Side-chain replacements in a nanobody designed against an RhsD element protein

The site on this RhsD element protein from Enterobacteriaceae is built largely from β-strands, on which hydrophobic and aromatic side chains lie among polar and charged ones. A binder has to cover the nonpolar surface without stripping water from polar groups for which it offers no partner.

The target sequence, possibly a single domain of the protein, was: MKTRYEYNAAGDLTAVITPDGNRSETQYDAWGKAVSTTQGGLTRSMEYDAAGRVISLTNENGSHSDFSYDALDRLVQQGGFDGRTQRYHYDLTGKTHAE

The starting nanobody (VHH) was: QVQLVESGGGSVQAGGSLRLSCAASGTTSIIKIMGWFRQAPGKEREGVAALDTLFGETYYADSVKGRFTVSLDNAKNTVYLQMNSLKPEDTALYYCAANRRWWPVTLLPDLYDYWGQGTQVTVSA

The two are predicted to dock like this:
Amino acid sequence: MKTRYEYNAAGDLTAVITPDGNRSETQYDAWGKAVSTTQGGLTRSMEYDAAGRVISLTNENGSHSDFSYDALDRLVQQGGFDGRTQRYHYDLTGKTHAE
Amino acid sequence: QVQLVESGGGSVQAGGSLRLSCAASGTTSIIKIMGWFRQAPGKEREGVAALDTLFGETYYADSVKGRFTVSLDNAKNTVYLQMNSLKPEDTALYYCAANRRWWPVTLLPDLYDYWGQGTQVTVSA
Repeated sequence: MKTRYEYNAAGDLTAVITPDGNRSETQYDAWGKAVSTTQGGLTRSMEYDAAGRVISLTNENGSHSDFSYDALDRLVQQGGFDGRTQRYHYDLTGKTHAE
Repeated sequence: QVQLVESGGGSVQAGGSLRLSCAASGTTSIIKIMGWFRQAPGKEREGVAALDTLFGETYYADSVKGRFTVSLDNAKNTVYLQMNSLKPEDTALYYCAANRRWWPVTLLPDLYDYWGQGTQVTVSA
């Protein structure tokens, strides 16, 4: 058995069915960005800023993971679903420094 | 504007282990999915493992399930492929790939935007 894939008319990948029969389905906004996925009746979702960057994820339990970015489009902070926060700092060479 | 550099390839006897690394650089905030692919001489490139960098979900080809593990170190922008119980048929050039499009996680190479140059894995009988 092999993984199967389904697409909408726009060519977006809308479903993945694994060999064991697990099916996930993805919904898209009018701009073609993925906004939710449902598997086994459980839904996960995400939100985007005006630039199309992911700013928030919501897991099936309703917990959030939030993202923020600097002016150079680099990730500077991510909140975990457990409430812990990861922060990133960039030196003059662009190397990351995580806290 | 993402660069991917693989490392960790080499030669090992059957039953052995190797850990591949893929360091991502550039505008890595645009990466949503990272995956490992391989190509043996005379064969088509095939998907091995992939990881959703946002929710952390993974997917594996049936041929490697239970033997290979993909993981992410966000602090280093590095994806790993831990390969255990290696077999001669695992011999191939291994590529790291990254996708700007999010979800669902997939092993279809045509859906990946960025590719590394590959690292050789050779498994002796």

Residues are numbered sequentially along each chain, not by an antibody scheme. All structures and outcomes here rest on predictions of the interface, not on measurements. Each replacement was made in the binder, and each mutant was compared with the current lead, the best design up to that point.

1. For the R101→K mutant, predicted binding was about unchanged, and the starting design remained the current lead. In CDR3, R101 had made no consistent target contact, and lysine only grazed target D12 and G32. Binder F55, P104 and T106 lost contacts with target M46, V16 and Y5, respectively, at no evident cost. Either cation apparently served at this stage.

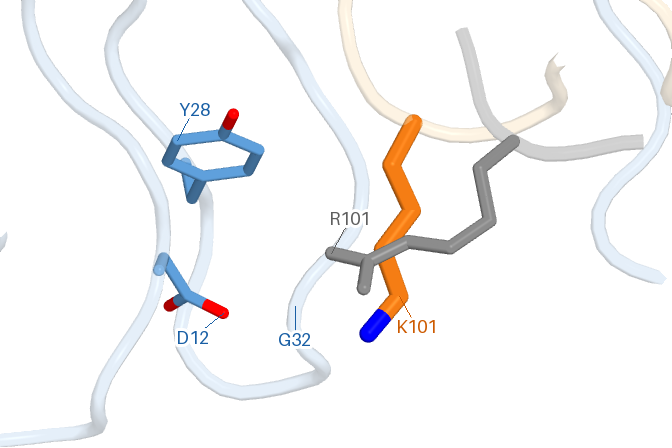
R101→K near target D12, Y28 and G32, with the old side chain in gray, the new one in orange and target residues in blue. The close-ups each come from a single predicted structure, whose polar contacts are dashed; the description keeps to bonds found in a majority of the models.

2. The predicted affinity conferred by S29→L exceeded that of the current lead, and the replacement was kept. In CDR1, serine had rested against target Y69 and hydrogen-bonded to the backbone of target D73. Leucine found no stable partner, and binder T106 lost its hydrogen bond to target Y5. The contacts therefore did not explain the gain.

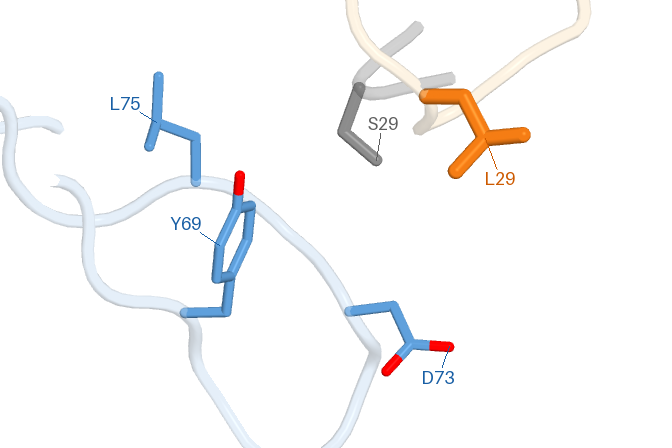
S29→L with target Y69, D73 and L75.

3. The W103→F mutant was predicted to bind better and was carried forward. The CDR3 tryptophan had covered target L13, T14, A15, V16 and T26, whereas phenylalanine only brushed target Y28. Elsewhere, binder T28 met target R74, and binder T106 regained its hydrogen bond to target Y5. The smaller ring may have let the rest of the binder settle more favorably, despite touching less itself.

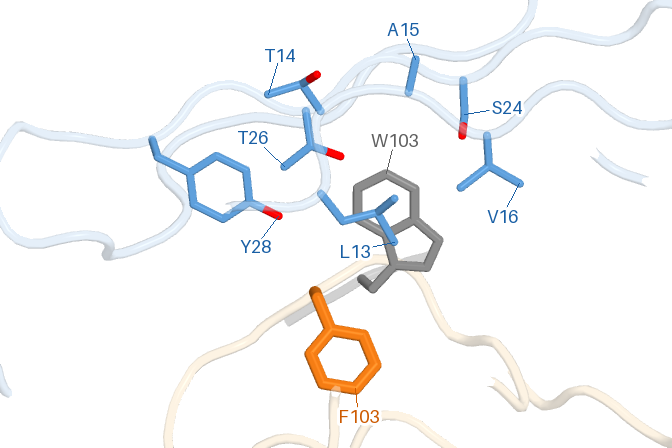
W103→F with target L13, T14, A15, V16, T26 and Y28.

4. Once F55→V was introduced, the modelled interaction weakened sharply, and the mutant was discarded. In CDR2, F55 had lain against target R44, M46, L57 and F81, a largely nonpolar group of side chains well suited to an aromatic ring. With valine, the binder could not be placed reliably. A short, β-branched side chain probably could not span this patch.

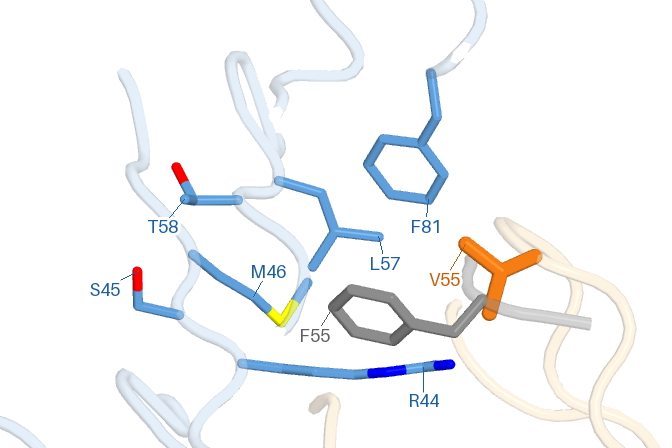
F55→V with target R44, M46, L57 and F81.

5. In terms of predicted binding, F55→L made the binder far inferior to the current lead. Leucine is longer than valine and also hydrophobic, yet again no dependable binding arrangement emerged. Hydrophobicity alone thus seemed insufficient, and the flat face of phenylalanine may have mattered against target R44, M46 and F81.

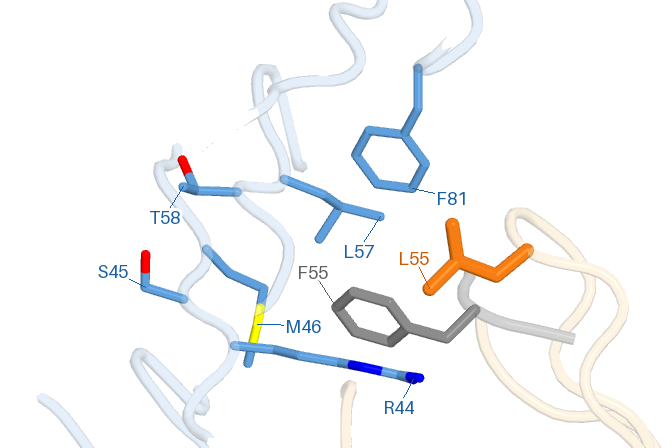
F55→L with target R44, M46, L57 and F81.

6. With F55→D, the nanobody was expected to be a much poorer binder than the current lead, so F55 stayed. Aspartate could in principle pair with target R44, but the position of the binder was too uncertain to assign contacts. Removing the ring and bringing a charge toward target M46, L57 and F81 were plausible penalties.

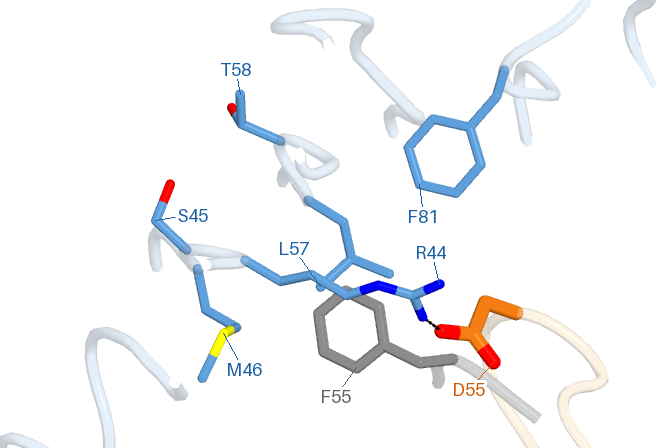
F55→D with target R44, M46, L57 and F81.

7. For the P104→K mutant, predicted binding improved, and it became the current lead. The CDR3 proline had contacted target L13, V16 and T26. Lysine kept V16, reached target S24 and hydrogen-bonded to target Q39, suggesting that a long aliphatic stem with a polar tip suited this mixed surface. Binder F103 also gained contact with target L13, while binder E57 lost its packing against target R44.

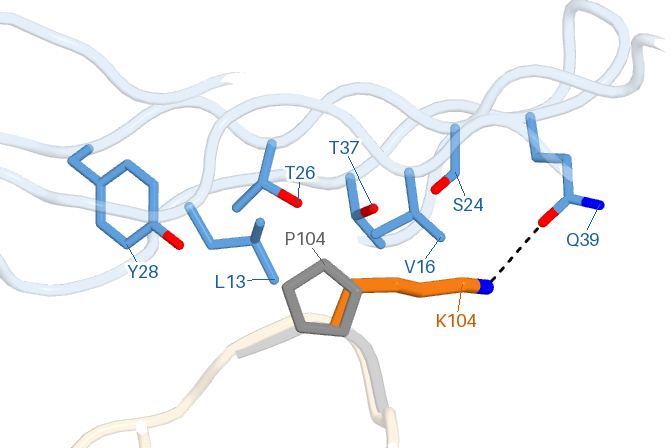
P104→K with target L13, V16, S24, T26 and Q39.

8. The computed affinity conferred by Y59→K fell far below that of the current lead. The CDR2 tyrosine had hydrogen-bonded to target T3, whereas lysine held no lasting contact. The binder shifted, and its F55, R101 and K104 lost packing against target M46, G32 and V16, respectively. New contacts, including a salt bridge from binder D52 to target R44, apparently did not compensate.

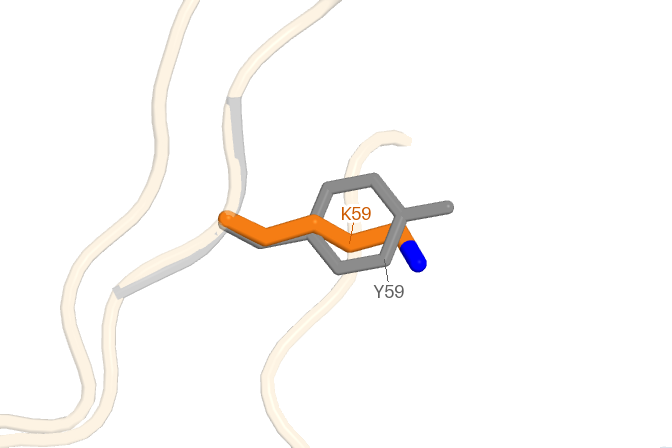
Y59→K, with the old binder superimposed on the new pose and no target residue near enough to be drawn.

9. The T106→W mutant was predicted to bind far worse and was dropped. In CDR3, threonine had both packed against and hydrogen-bonded to target Y5. Tryptophan made no persistent contact, and the binder moved, separating its I30, F55 and Y59 from target F67, M46 and T3, respectively. The indole was probably too bulky for a place that suited a small hydroxyl-bearing residue.

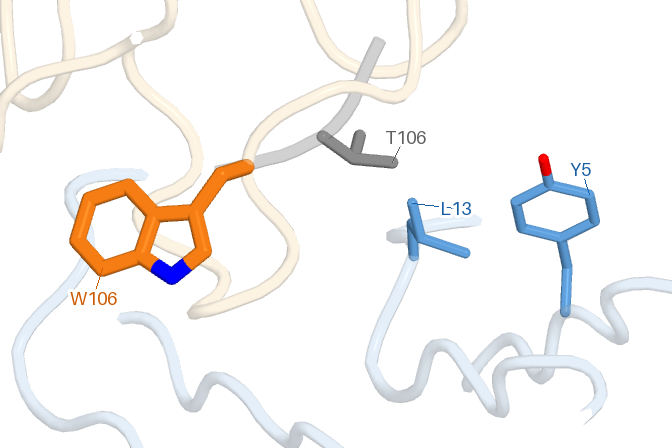
T106→W with target Y5 and L13.

10. Once F55→D was introduced again, now alongside K104, the predicted interaction weakened greatly. This time a pose was obtained, though a displaced one, in which aspartate formed a salt bridge with target R44 and touched target F81. The ring's contacts with target M46 and L57 were gone. An ion pair appeared to be a poor exchange for covering that nonpolar surface.

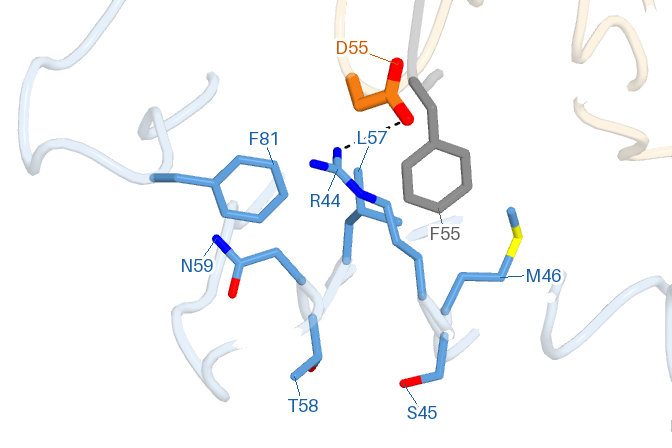
F55→D with target R44, M46, L57, N59 and F81.

11. In terms of modelled binding, K104→I left the binder far inferior to the current lead. Isoleucine preserved the contact with target V16 but lost target S24 and the hydrogen bond to target Q39. Neighboring binder residues W102 and F103 rearranged their contacts, and binder Y59 lost its bond to target T3. As both proline and isoleucine fared worse, the reach and amino group of lysine probably mattered.

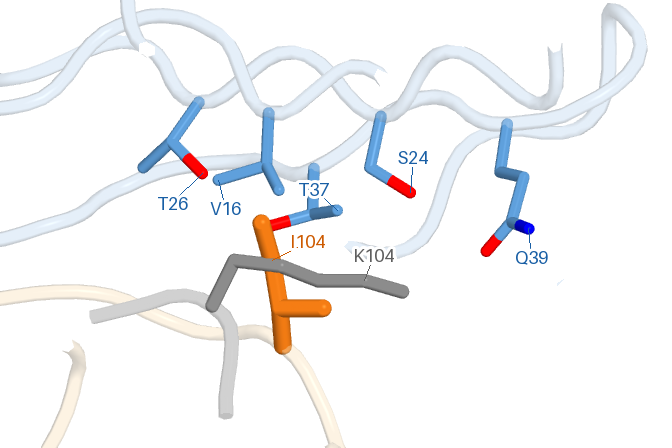
K104→I with target V16, S24 and Q39.

12. With L54→V, the nanobody was predicted to be a much poorer binder than the current lead. In CDR2, leucine had rested on target L57, and valine touched both L57 and target M46, while binder I30 lost target F67. Branching nearer the backbone may have disturbed the local fit, although these modest changes did not account well for so large a decline.

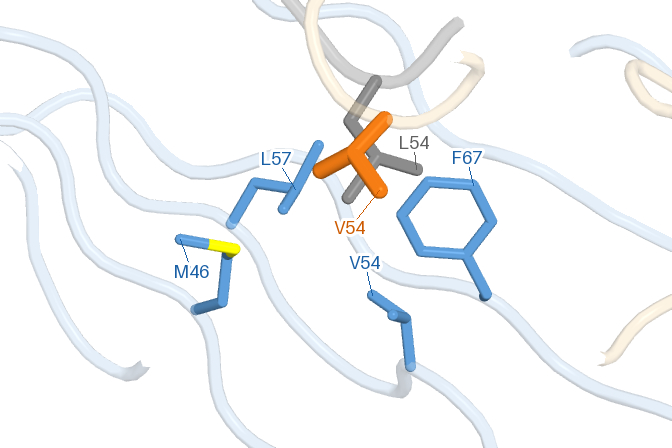
L54→V with target M46, V54, L57 and F67.

13. For the Y59→F mutant, computed binding stayed about the same, and Y59 was retained. Removing the hydroxyl reduced the hydrogen bond with target T3 to a glancing contact, and binder R101 lost its packing against target G32. Set beside the lysine mutant, this suggested that the aromatic ring mattered more than the hydrogen bond.

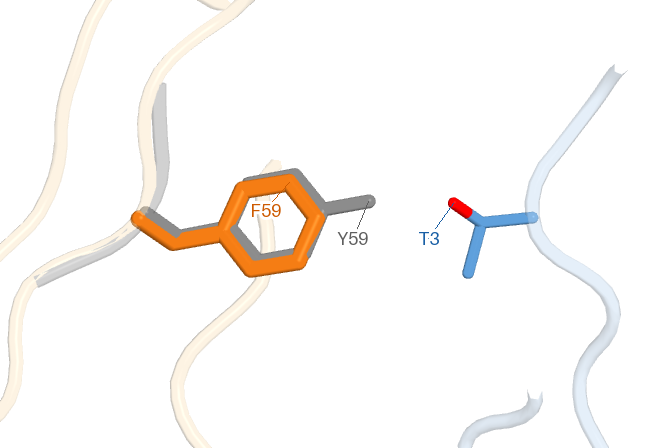
Y59→F with target T3.

14. The predicted affinity conferred by L54→F trailed that of the current lead by a wide margin. Phenylalanine reached target M46, V54 and F67 in addition to L57, but the binder was displaced, and its I30, F55 and Y59 lost target F67, M46 and T3, respectively. The larger ring seemed to gain its contacts at the expense of other binder residues.

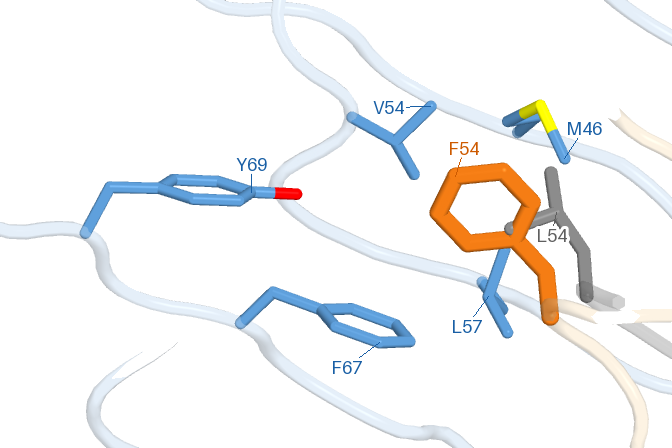
L54→F with target M46, V54, L57, F67 and Y69.

15. The L54→A mutant was modelled as binding far worse and was set aside. Alanine still touched target L57, but binder F55 lost target M46, and binder Y59 lost its bond to target T3. A methyl group may have given too little support to the surrounding interface. With smaller and larger replacements both disfavored, this position appeared to need the particular shape of leucine.

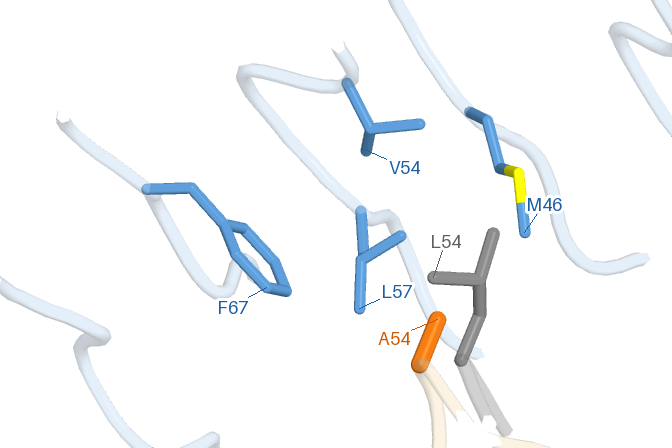
L54→A with target M46, V54, L57 and F67.

16. Once T28→H was introduced, the predicted interaction persisted at about the same strength, and the current lead stood. In CDR1, threonine had contacted target D73 and R74. Histidine instead lay against target L75 and Y90 and hydrogen-bonded to the latter. The two sets of contacts were apparently of similar value.

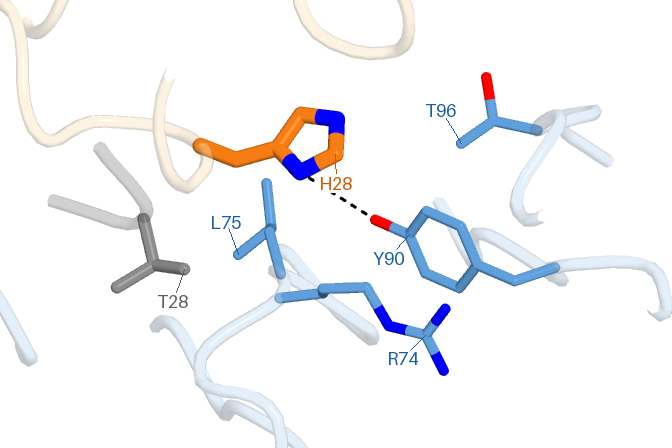
T28→H with target R74, L75, Y90 and T96, the old binder superimposed on the new pose.

17. In terms of expected binding, L29→K made the binder far inferior to the current lead. By this stage L29 lay against target R53, which lysine scarcely reached. The binder changed position, and its I30, F55 and Y59 parted from target F67, M46 and T3, respectively. Repulsion between lysine and the arginine was a plausible cause, one that neither serine nor leucine would have faced.

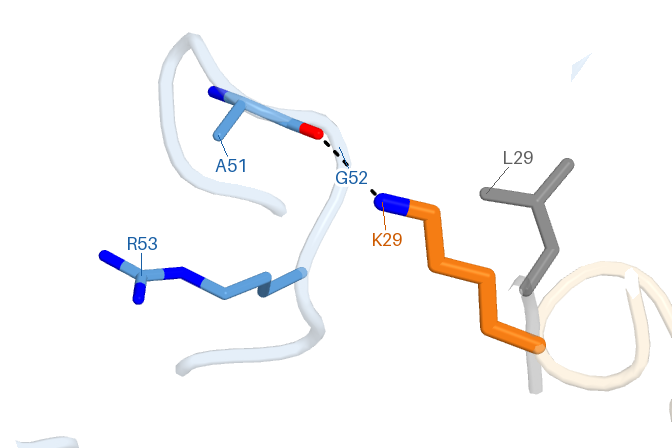
L29→K with target A51, G52 and R53, the old binder superimposed on the new pose.

18. With R101→Y, the nanobody was predicted to be a poorer binder than the current lead. Unlike in the starting design, R101 now formed a salt bridge with target D12 and a hydrogen bond to the backbone of target G32. Tyrosine traded these for contact with target L13, and the pose moved. Loss of the positive charge may have been responsible, consistent with the earlier tolerance of lysine, although that was tested in a different background.

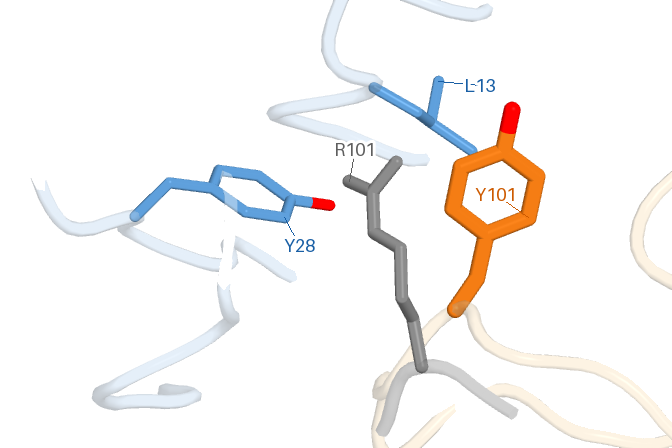
R101→Y with target L13 and Y28, the old binder superimposed on the new pose.

19. For the W102→E mutant, predicted binding deteriorated severely, and W102 was retained. This CDR3 tryptophan had covered target T26, A34, T37 and M46, whereas glutamate only skimmed target T26, Y28, A34 and M46. Binder Y59, R101 and T106 also lost contacts. The uncharged patch presumably suited a broad indole and offered little to offset the desolvation of a carboxylate.

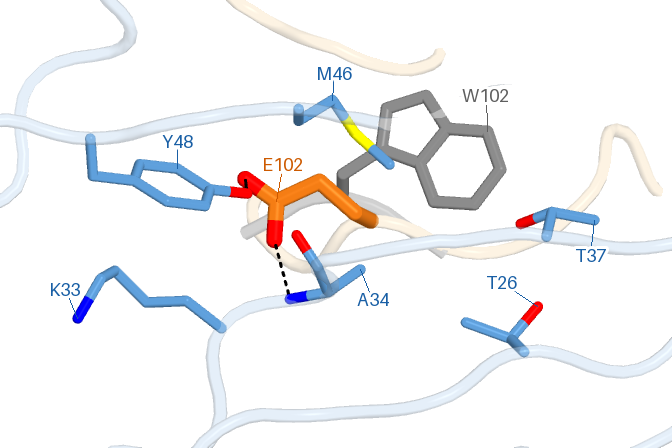
W102→E with target T26, A34, T37 and M46.

The best design overall carried S29→L, W103→F and P104→K. It was predicted to bind far better than the starting nanobody, and its interface was modelled with confidence.

Its sequence was: QVQLVESGGGSVQAGGSLRLSCAASGTTLIIKIMGWFRQAPGKEREGVAALDTLFGETYYADSVKGRFTVSLDNAKNTVYLQMNSLKPEDTALYYCAANRRWFKVTLLPDLYDYWGQGTQVTVSA

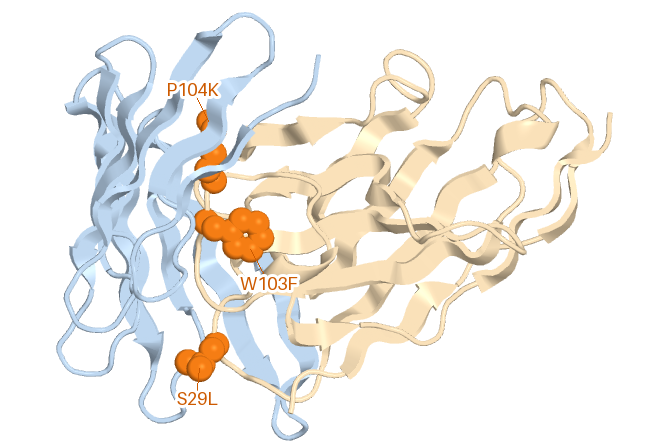
The whole final complex, with the target in pale blue, the binder in pale orange and the side chains that differ from the start as orange spheres.

The predictions favored a binder with closely fitted hydrophobic side chains over the target strands around M46 and L57. This meant phenylalanine at binder position 55, leucine at 54 and tryptophan at 102. Binder I30, against target F67, Y69 and L75, and binder L108, against target Y5, extended the nonpolar contact but were never varied.

Around this core, the predictions favored lysine at binder position 104 to reach target Q39, threonine at 106 beside target Y5, and a cation at 101 near target D12. Binder E57 supplied an untested salt bridge to target R44. Binder position 59 appeared to need an aromatic ring, with or without a hydroxyl, and position 28 accepted threonine or histidine. Leucine was preferred at 29 and phenylalanine at 103, for reasons the contacts left uncertain.

The predictions disfavored acidic residues in place of the core aromatics, lysine at binder positions 29 and 59, a purely nonpolar side chain at 104, added bulk at 106, and any tested change of size at 54. A new salt bridge or wider local packing did not improve predicted binding when it came with a shifted binder and the loss of established contacts.